# Minibinder mutations against an *Escherichia coli* DNA base-flipping protein

The target is a DNA base-flipping protein from *Escherichia coli*.

Target sequence: MLVSCAMRLHSGVFPDYAEKLPQEEKMEKEDSFPQRVWQIVAAIPEGYVTTYGDVAKLAGSPRAARQVGGVLKRLPEGSTLPWHRVVNRHGTISLTGPDLQRQRQALLAEGVMVSGSGQIDLQRYRWNY

Starting binder: MSEEERERRRREYRRIILAMFKLLTRYLTPEEFYELAALIRKIPTPEYALKLKLFLERKLREAKKSGDKEGFIRKMKEEIEKLEKEEKAQ

Co-folded model of the target and the binder:
Amino acid sequence: MLVSCAMRLHSGVFPDYAEKLPQEEKMEKEDSFPQRVWQIVAAIPEGYVTTYGDVAKLAGSPRAARQVGGVLKRLPEGSTLPWHRVVNRHGTISLTGPDLQRQRQALLAEGVMVSGSGQIDLQRYRWNY
Amino acid sequence: MSEEERERRRREYRRIILAMFKLLTRYLTPEEFYELAALIRKIPTPEYALKLKLFLERKLREAKKSGDKEGFIRKMKEEIEKLEKEEKAQ
């Protein structure tokens, strides 16, 4: 179903076809990238971590690791999404100062060993999805 | 059980969980989704995750017809609790 600028310019003349029904197309439309990130991060089990790259790959956009970080940074205040379970490809918390310690403490509470500098043994704690 | 079989079961579980989360994010607000997702993750096996997914699909269809989202959420919480108890009793 083609809806084009030409059809808008001829609005009173061309009601003759809708090449696809907008409602049906929206019902089958793929989720947004942020929604896919939310779904994947919500699935990370307690006691495990994954990387921004893993989340991007699972979200269907394997080169979008930085964009995953952006989605998580924009989570509303008070979000219970377990963003703390996402670390960089080196197994390190990307945050600094007090924010590093907040993420580290959340992971320690879940049984994930985290060094004082924010290093995690990915071979031990990486999500085995 | 072999490591290959463990990996296959983990992939199956992930597929089922993400399928449910896809349906939920299209229907629920983010806050409702996050709360329910945390409960769903308490179901540890692909077999029980599949049981929950089938229940979810039926109840979601009913809720969309009736407009009763709060009833849907309540029924999901009740079923998750029921399945958790059944799994632990094995």
């Amino acid at each position: 179903m083609l809806v084009s600028c030409a059809m808008r310019l001829h609005s009173g003349v061309f009601p003759d076809y809708a090449e696809k029904l907008p409602q049906e197309e929206k019902m089958e439309k793929e989720d947004s990238f942020p929604q896919r990130v939310w779904q994947i991060v919500a699935a990370i089990p307690e006691g495990y971590v994954t990387t921004y790259g893993d989340v991007a790959k699972l979200a269907g956009s394997p080169r979008a690791a930085r964009q995953v970080g952006g989605v998580l940074k924009r989570l509303p205040e008070g979000s219970t999404l377990p963003w703390h379970r996402v670390v960089n490809r080196h197994g390190t918390i990307s945050l600094t100062g007090p924010d590093l310690q907040r993420q580290r403490q959340a992971l320690l509470a879940e049984g994930v060993m985290v060094s004082g500098s924010g290093q995690i043994d990915l071979q031990r704690y990486r999500w085995n999805y | 059980m072999s490591e290959e079989e463990r990996e296959r079961r983990r992939r199956e579980y992930r597929r089922i969980i993400l399928a449910m989360f896809k349906l939920l994010t299209r229907y629920l607000t983010p806050e409702e989704f996050y709360e329910l997702a945390a409960l769903i993750r308490k179901i540890p096996t692909p077999e029980y995750a599949l049981k929950l997914k089938l229940f979810l699909e039926r109840k979601l269809r009913e809720a969309k017809k009736s407009g009763d989202k709060e009833g849907f959420i309540r029924k999901m919480k009740e079923e998750i609790e029921k399945l958790e108890k059944e799994e632990k009793a094995q």

All structures and binding effects described here come from prediction, not measurement.

## T25Y + R41I

With T25Y + R41I, the modelled complex seems far more loosely bound. In the parent, T25 on helix 1 hydrogen-bonds to target Q39, and R41 on helix 2 to the backbone of target A43. The mutant cannot be placed reliably on the target, and neither mutation can be blamed alone. The starting binder remains the parent.

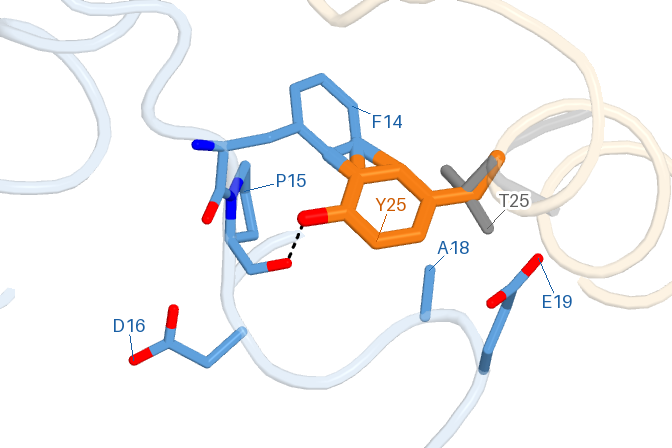
T25Y near target F14, P15 and E19, with the parent overlaid on the mutant pose, the old side chain gray, the new one orange and the target blue. Only one of the repeated predictions is pictured each time, with dashes for its possible hydrogen bonds; a bond that most other predictions lack is treated as absent in the text.

## Y34N + R41Y

Scoring Y34N + R41Y suggests much poorer predicted binding. The parent's Y34, on helix 2, rests against target W38 and L81. Asparagine offers less packing surface, and tyrosine at 41 may fit poorly beside the target backbone, but the mutant's pose is too uncertain to confirm either idea. Both are dropped.

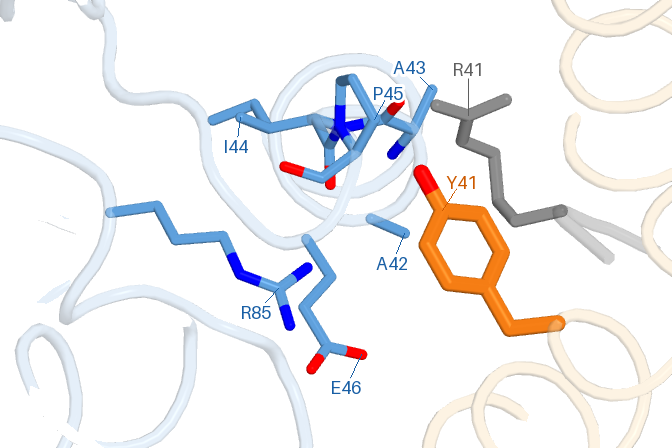
R41Y beside target A42, A43, P45 and R85.

## F33R

Once F33R is introduced, the binder is predicted to hold the target far more loosely. The parent's F33, on helix 2, lies against target W38, Q39 and A42. No dependable pose emerges for the mutant, probably because a flexible, charged side chain suits this largely nonpolar patch poorly. F33 stays.

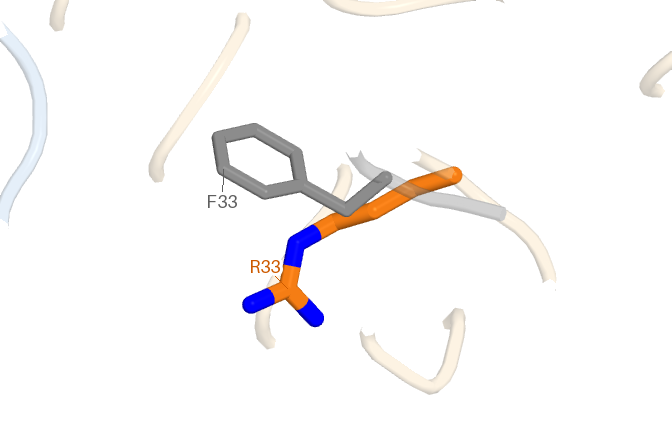
F33R, with the parent overlaid on the mutant pose and no target residue close enough to draw.

## R14D + Y34Q

With R14D + Y34Q, the modelled complex seems far more tightly bound. On helix 1, R14 touches only target Y129, whereas D14 also packs against and hydrogen-bonds to W127. Binder Q34 gives up target W38 but keeps L81, adding a hydrogen bond to S79 and another, through its own backbone, to T80. Binder L18 also reaches target Y129. Better polar pairing with the two target loops may explain the gain, though the mutations' shares are unknown. This mutant becomes the parent.

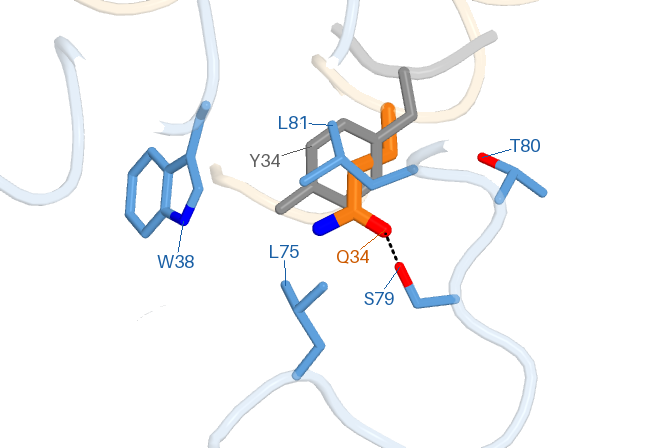
Y34Q among target W38, S79, T80 and L81.

## T25Y

Scoring T25Y alone suggests much poorer predicted binding. The parent's T25 packs against and hydrogen-bonds to target Q39, while its backbone bonds to Q35. The mutant has no trustworthy pose, but such a close approach to the target helix plausibly leaves no room for a ring. T25 is retained.

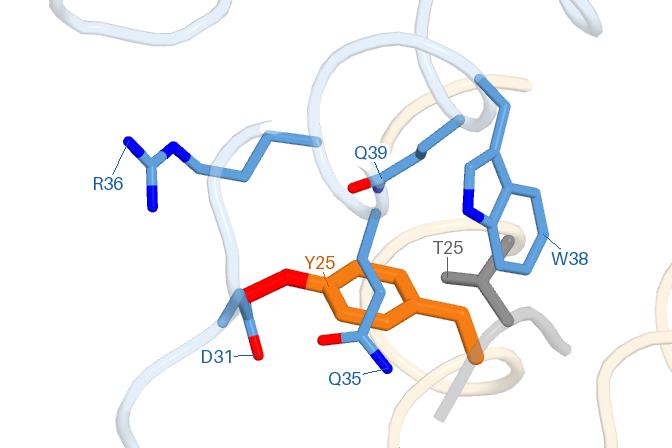
T25Y beside target Q35, W38 and Q39.

## R26H + R41T

Once R26H + R41T is in place, the binder is expected to bind far more loosely. In the parent, R26 on helix 1 forms a salt bridge with target D31, and R41 bonds to the backbone of target A43. The shorter replacements may miss these partners, although the mutant's placement is too doubtful to tell. The parent stands.

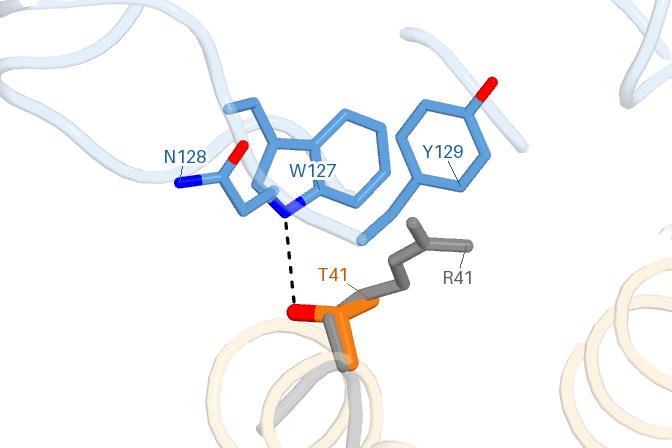
R41T near target W127, N128 and Y129, with the parent overlaid on the mutant pose.

## D14F + P30F

With D14F + P30F, the modelled complex seems more tightly bound. Binder F14 loses the aspartate's hydrogen bond but packs against target A43 and L58 as well as W127 and Y129. On helix 2, P30 touches only target W38, while F30 extends to L75 and P76. Both rings probably help by covering nonpolar surface, though neither is tested alone.

The pose also shifts. Binder R11 meets target Y129, and R41 bonds to the backbones of target A42 and T80, while binder L18 and Q34 lose some packing. Both mutations are carried forward.

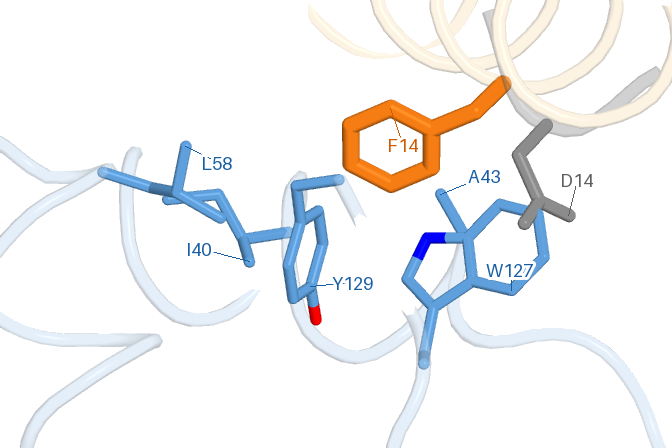
D14F among target A43, L58, W127 and Y129.

## I17A

Scoring I17A suggests better predicted binding. The parent's I17, on helix 1, packs against target A43, which alanine only grazes. Reduced contact does not itself explain the gain, though a smaller side chain may let the helix settle more comfortably. A17 joins the parent.

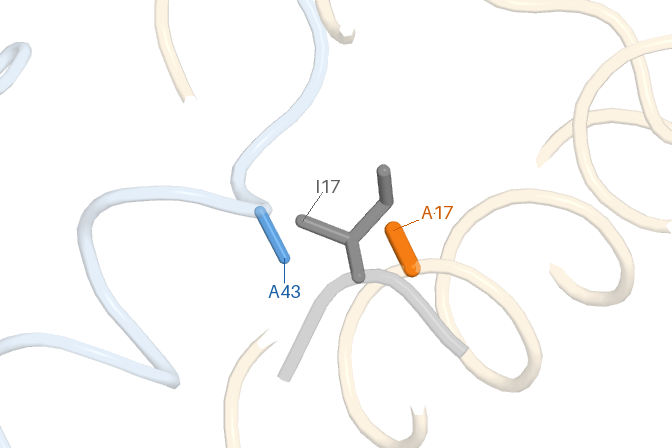
I17A opposite target A43.

## F14I + T25S

Once F14I + T25S is introduced, the binder is predicted to bind far more loosely. Binder I14 still touches target W127 and Y129 but trades A43 for P45, while S25 preserves the threonine's contacts. Elsewhere, binder R11 loses target Y129, and L18 moves from target I40 to Y129. This points toward the missing ring as the cause, although serine may contribute. Neither mutation is kept.

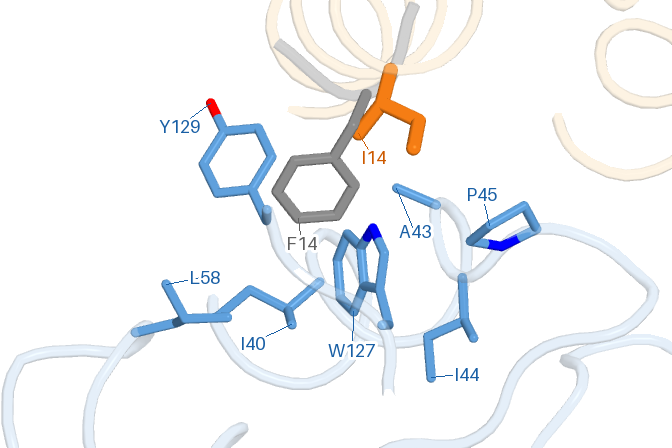
F14I among target A43, P45, W127 and Y129.

## Y13R + Q34E

With Y13R + Q34E, the modelled complex seems about as tightly bound. On helix 1, Y13 only brushes target A43, and arginine finds no lasting partner. Binder E34 maintains hydrogen bonds to target S79 and T80, suggesting that this loop accepts an acid as well as an amide. The parent is unchanged.

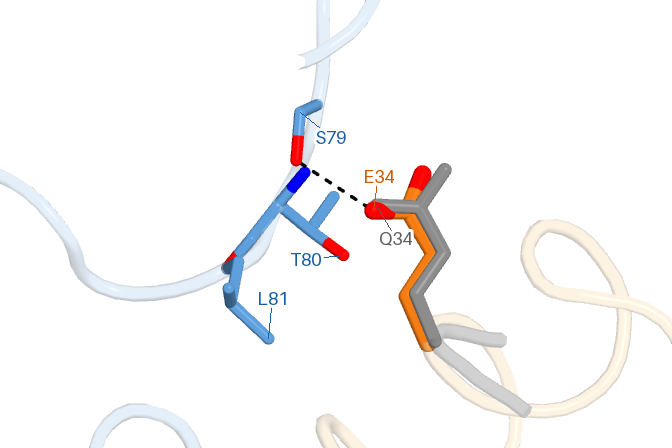
Q34E beside target S79, T80 and L81.

## F21N + Q34E

Scoring F21N + Q34E suggests essentially unchanged predicted binding. The parent's F21, on helix 1, covers target Q39, A42 and A43. Asparagine retains only Q39 but hydrogen-bonds to its backbone, perhaps offsetting the lost packing. Binder E34 again engages target S79 and T80. The mutant is set aside.

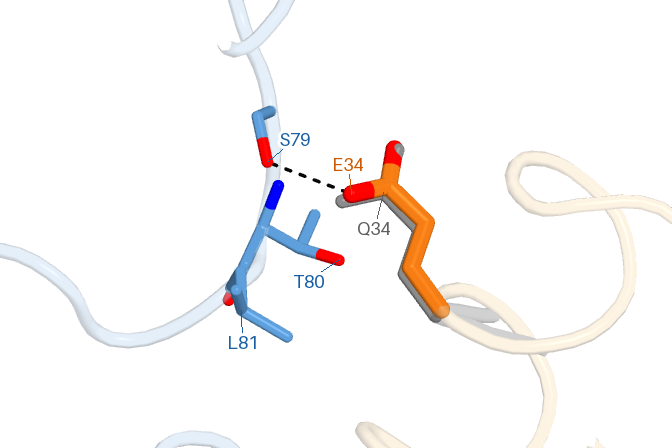
Q34E near target S79, T80 and L81, with the parent overlaid on the mutant pose.

## R10M + R26Y

Once R10M + R26Y is in place, the binder is expected to bind much as before. On helix 1, M10 loses the arginine's hydrogen bond to target Y48, keeps W127 and adds P45. Binder Y26 exchanges the salt bridge with target D31 for packing against C5, E24 and K29 and a bond to the E24 backbone. Gains and losses apparently balance, and the parent stays.

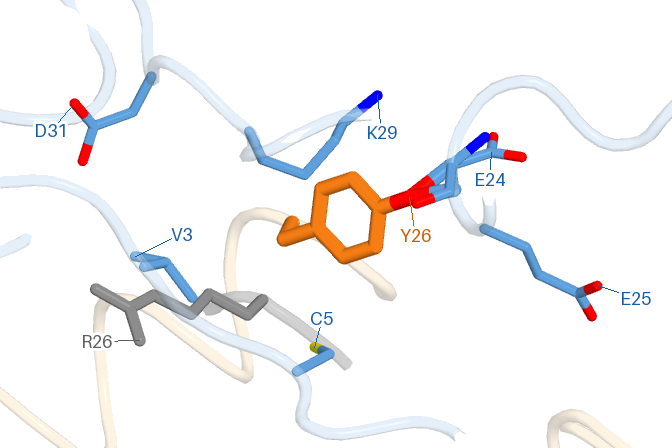
R26Y among target C5, E24, K29 and D31.

## K22I

With K22I, the modelled complex seems about as tightly bound. On helix 1, K22 touches target Q39, and isoleucine additionally reaches the target's L9 and F14. Binder R10 meanwhile loses its hydrogen bond to target Y48, which may cancel any benefit from the nonpolar packing. K22 is retained.

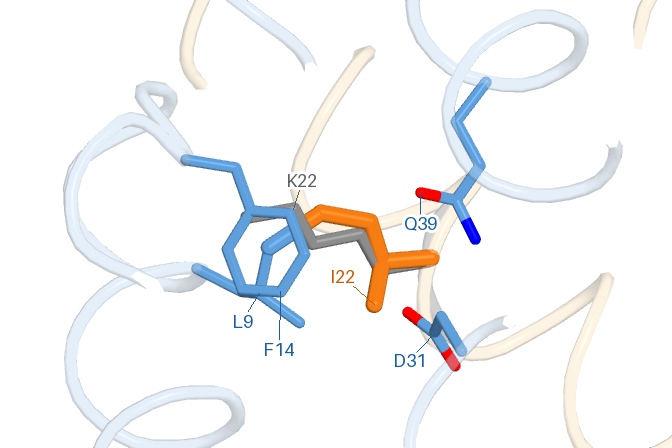
K22I near target L9, F14 and Q39, with the parent overlaid on the mutant pose.

## R26D + R41H

Scoring R26D + R41H suggests little change in predicted binding. Binder D26 forfeits the salt bridge with target D31 and scarcely reaches K29. Binder H41 keeps the bond to the backbone of target A42 but loses that to T80. Removing the arginine's positive charge from beside target R85 may compensate. Neither mutation is carried forward.

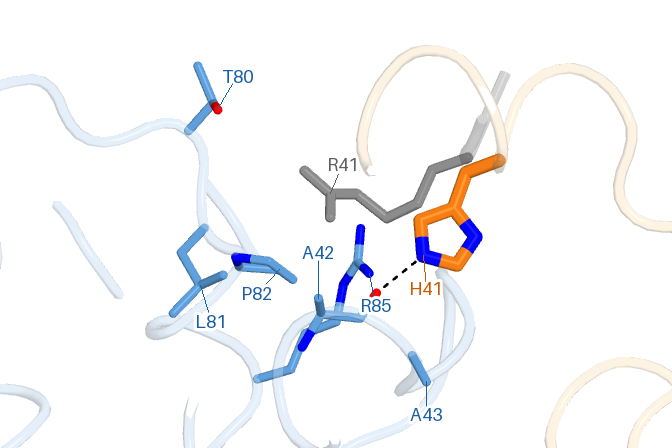
R41H among target A42, T80, P82 and R85.

## F21N + Q34D

Once F21N + Q34D is introduced, the binder is predicted to bind about as before. Binder N21 again trades packing for a bond to the backbone of target Q39. Binder D34 keeps hydrogen bonds to target S79 and T80, adds one to the L81 backbone and packs against all three. These extra contacts bring no evident net advantage, so the parent stands.

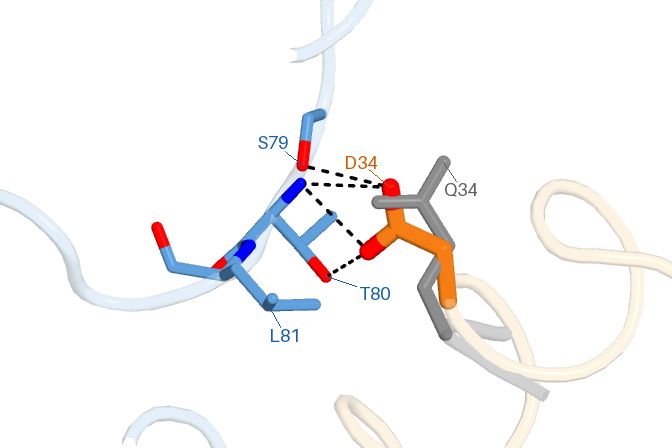
Q34D beside target S79, T80 and L81.

## R14F + I17A + P30F + Y34Q

The best design of the series carries these four mutations and is predicted to bind far better than the starting binder, through a confidently modelled interface.

Final binder: MSEEERERRRREYFRIALAMFKLLTRYLTFEEFQELAALIRKIPTPEYALKLKLFLERKLREAKKSGDKEGFIRKMKEEIEKLEKEEKAQ

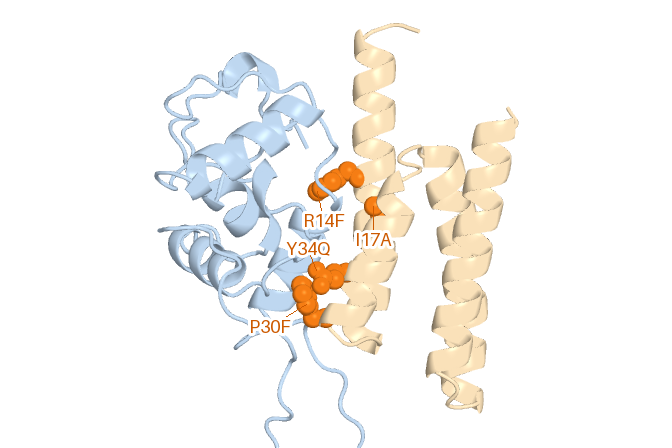
The final complex, with the target pale blue, the binder pale orange and the side chains of R14F, I17A, P30F and Y34Q as orange spheres.

## What this target wants from a binder

The predictions favor aromatic side chains on two target patches: binder F14 against A43, W127 and Y129, and binder F30 and F33 around W38. Along the target helix, they favor a small alanine at binder position 17 and a compact threonine at 25 that hydrogen-bonds to target Q39. Binder position 34 suits a polar partner for target S79 and T80, with glutamine, glutamate and aspartate all accommodated.

Binder positions 10, 13, 21, 22 and 26 appear more permissive. At 41, arginine and histidine both bond to the target backbone, whereas isoleucine, tyrosine and threonine occur only in double mutants with much weaker predicted binding. The clearest things to avoid are arginine at 33 and a bulky ring at 25, along with the combination F14I + T25S.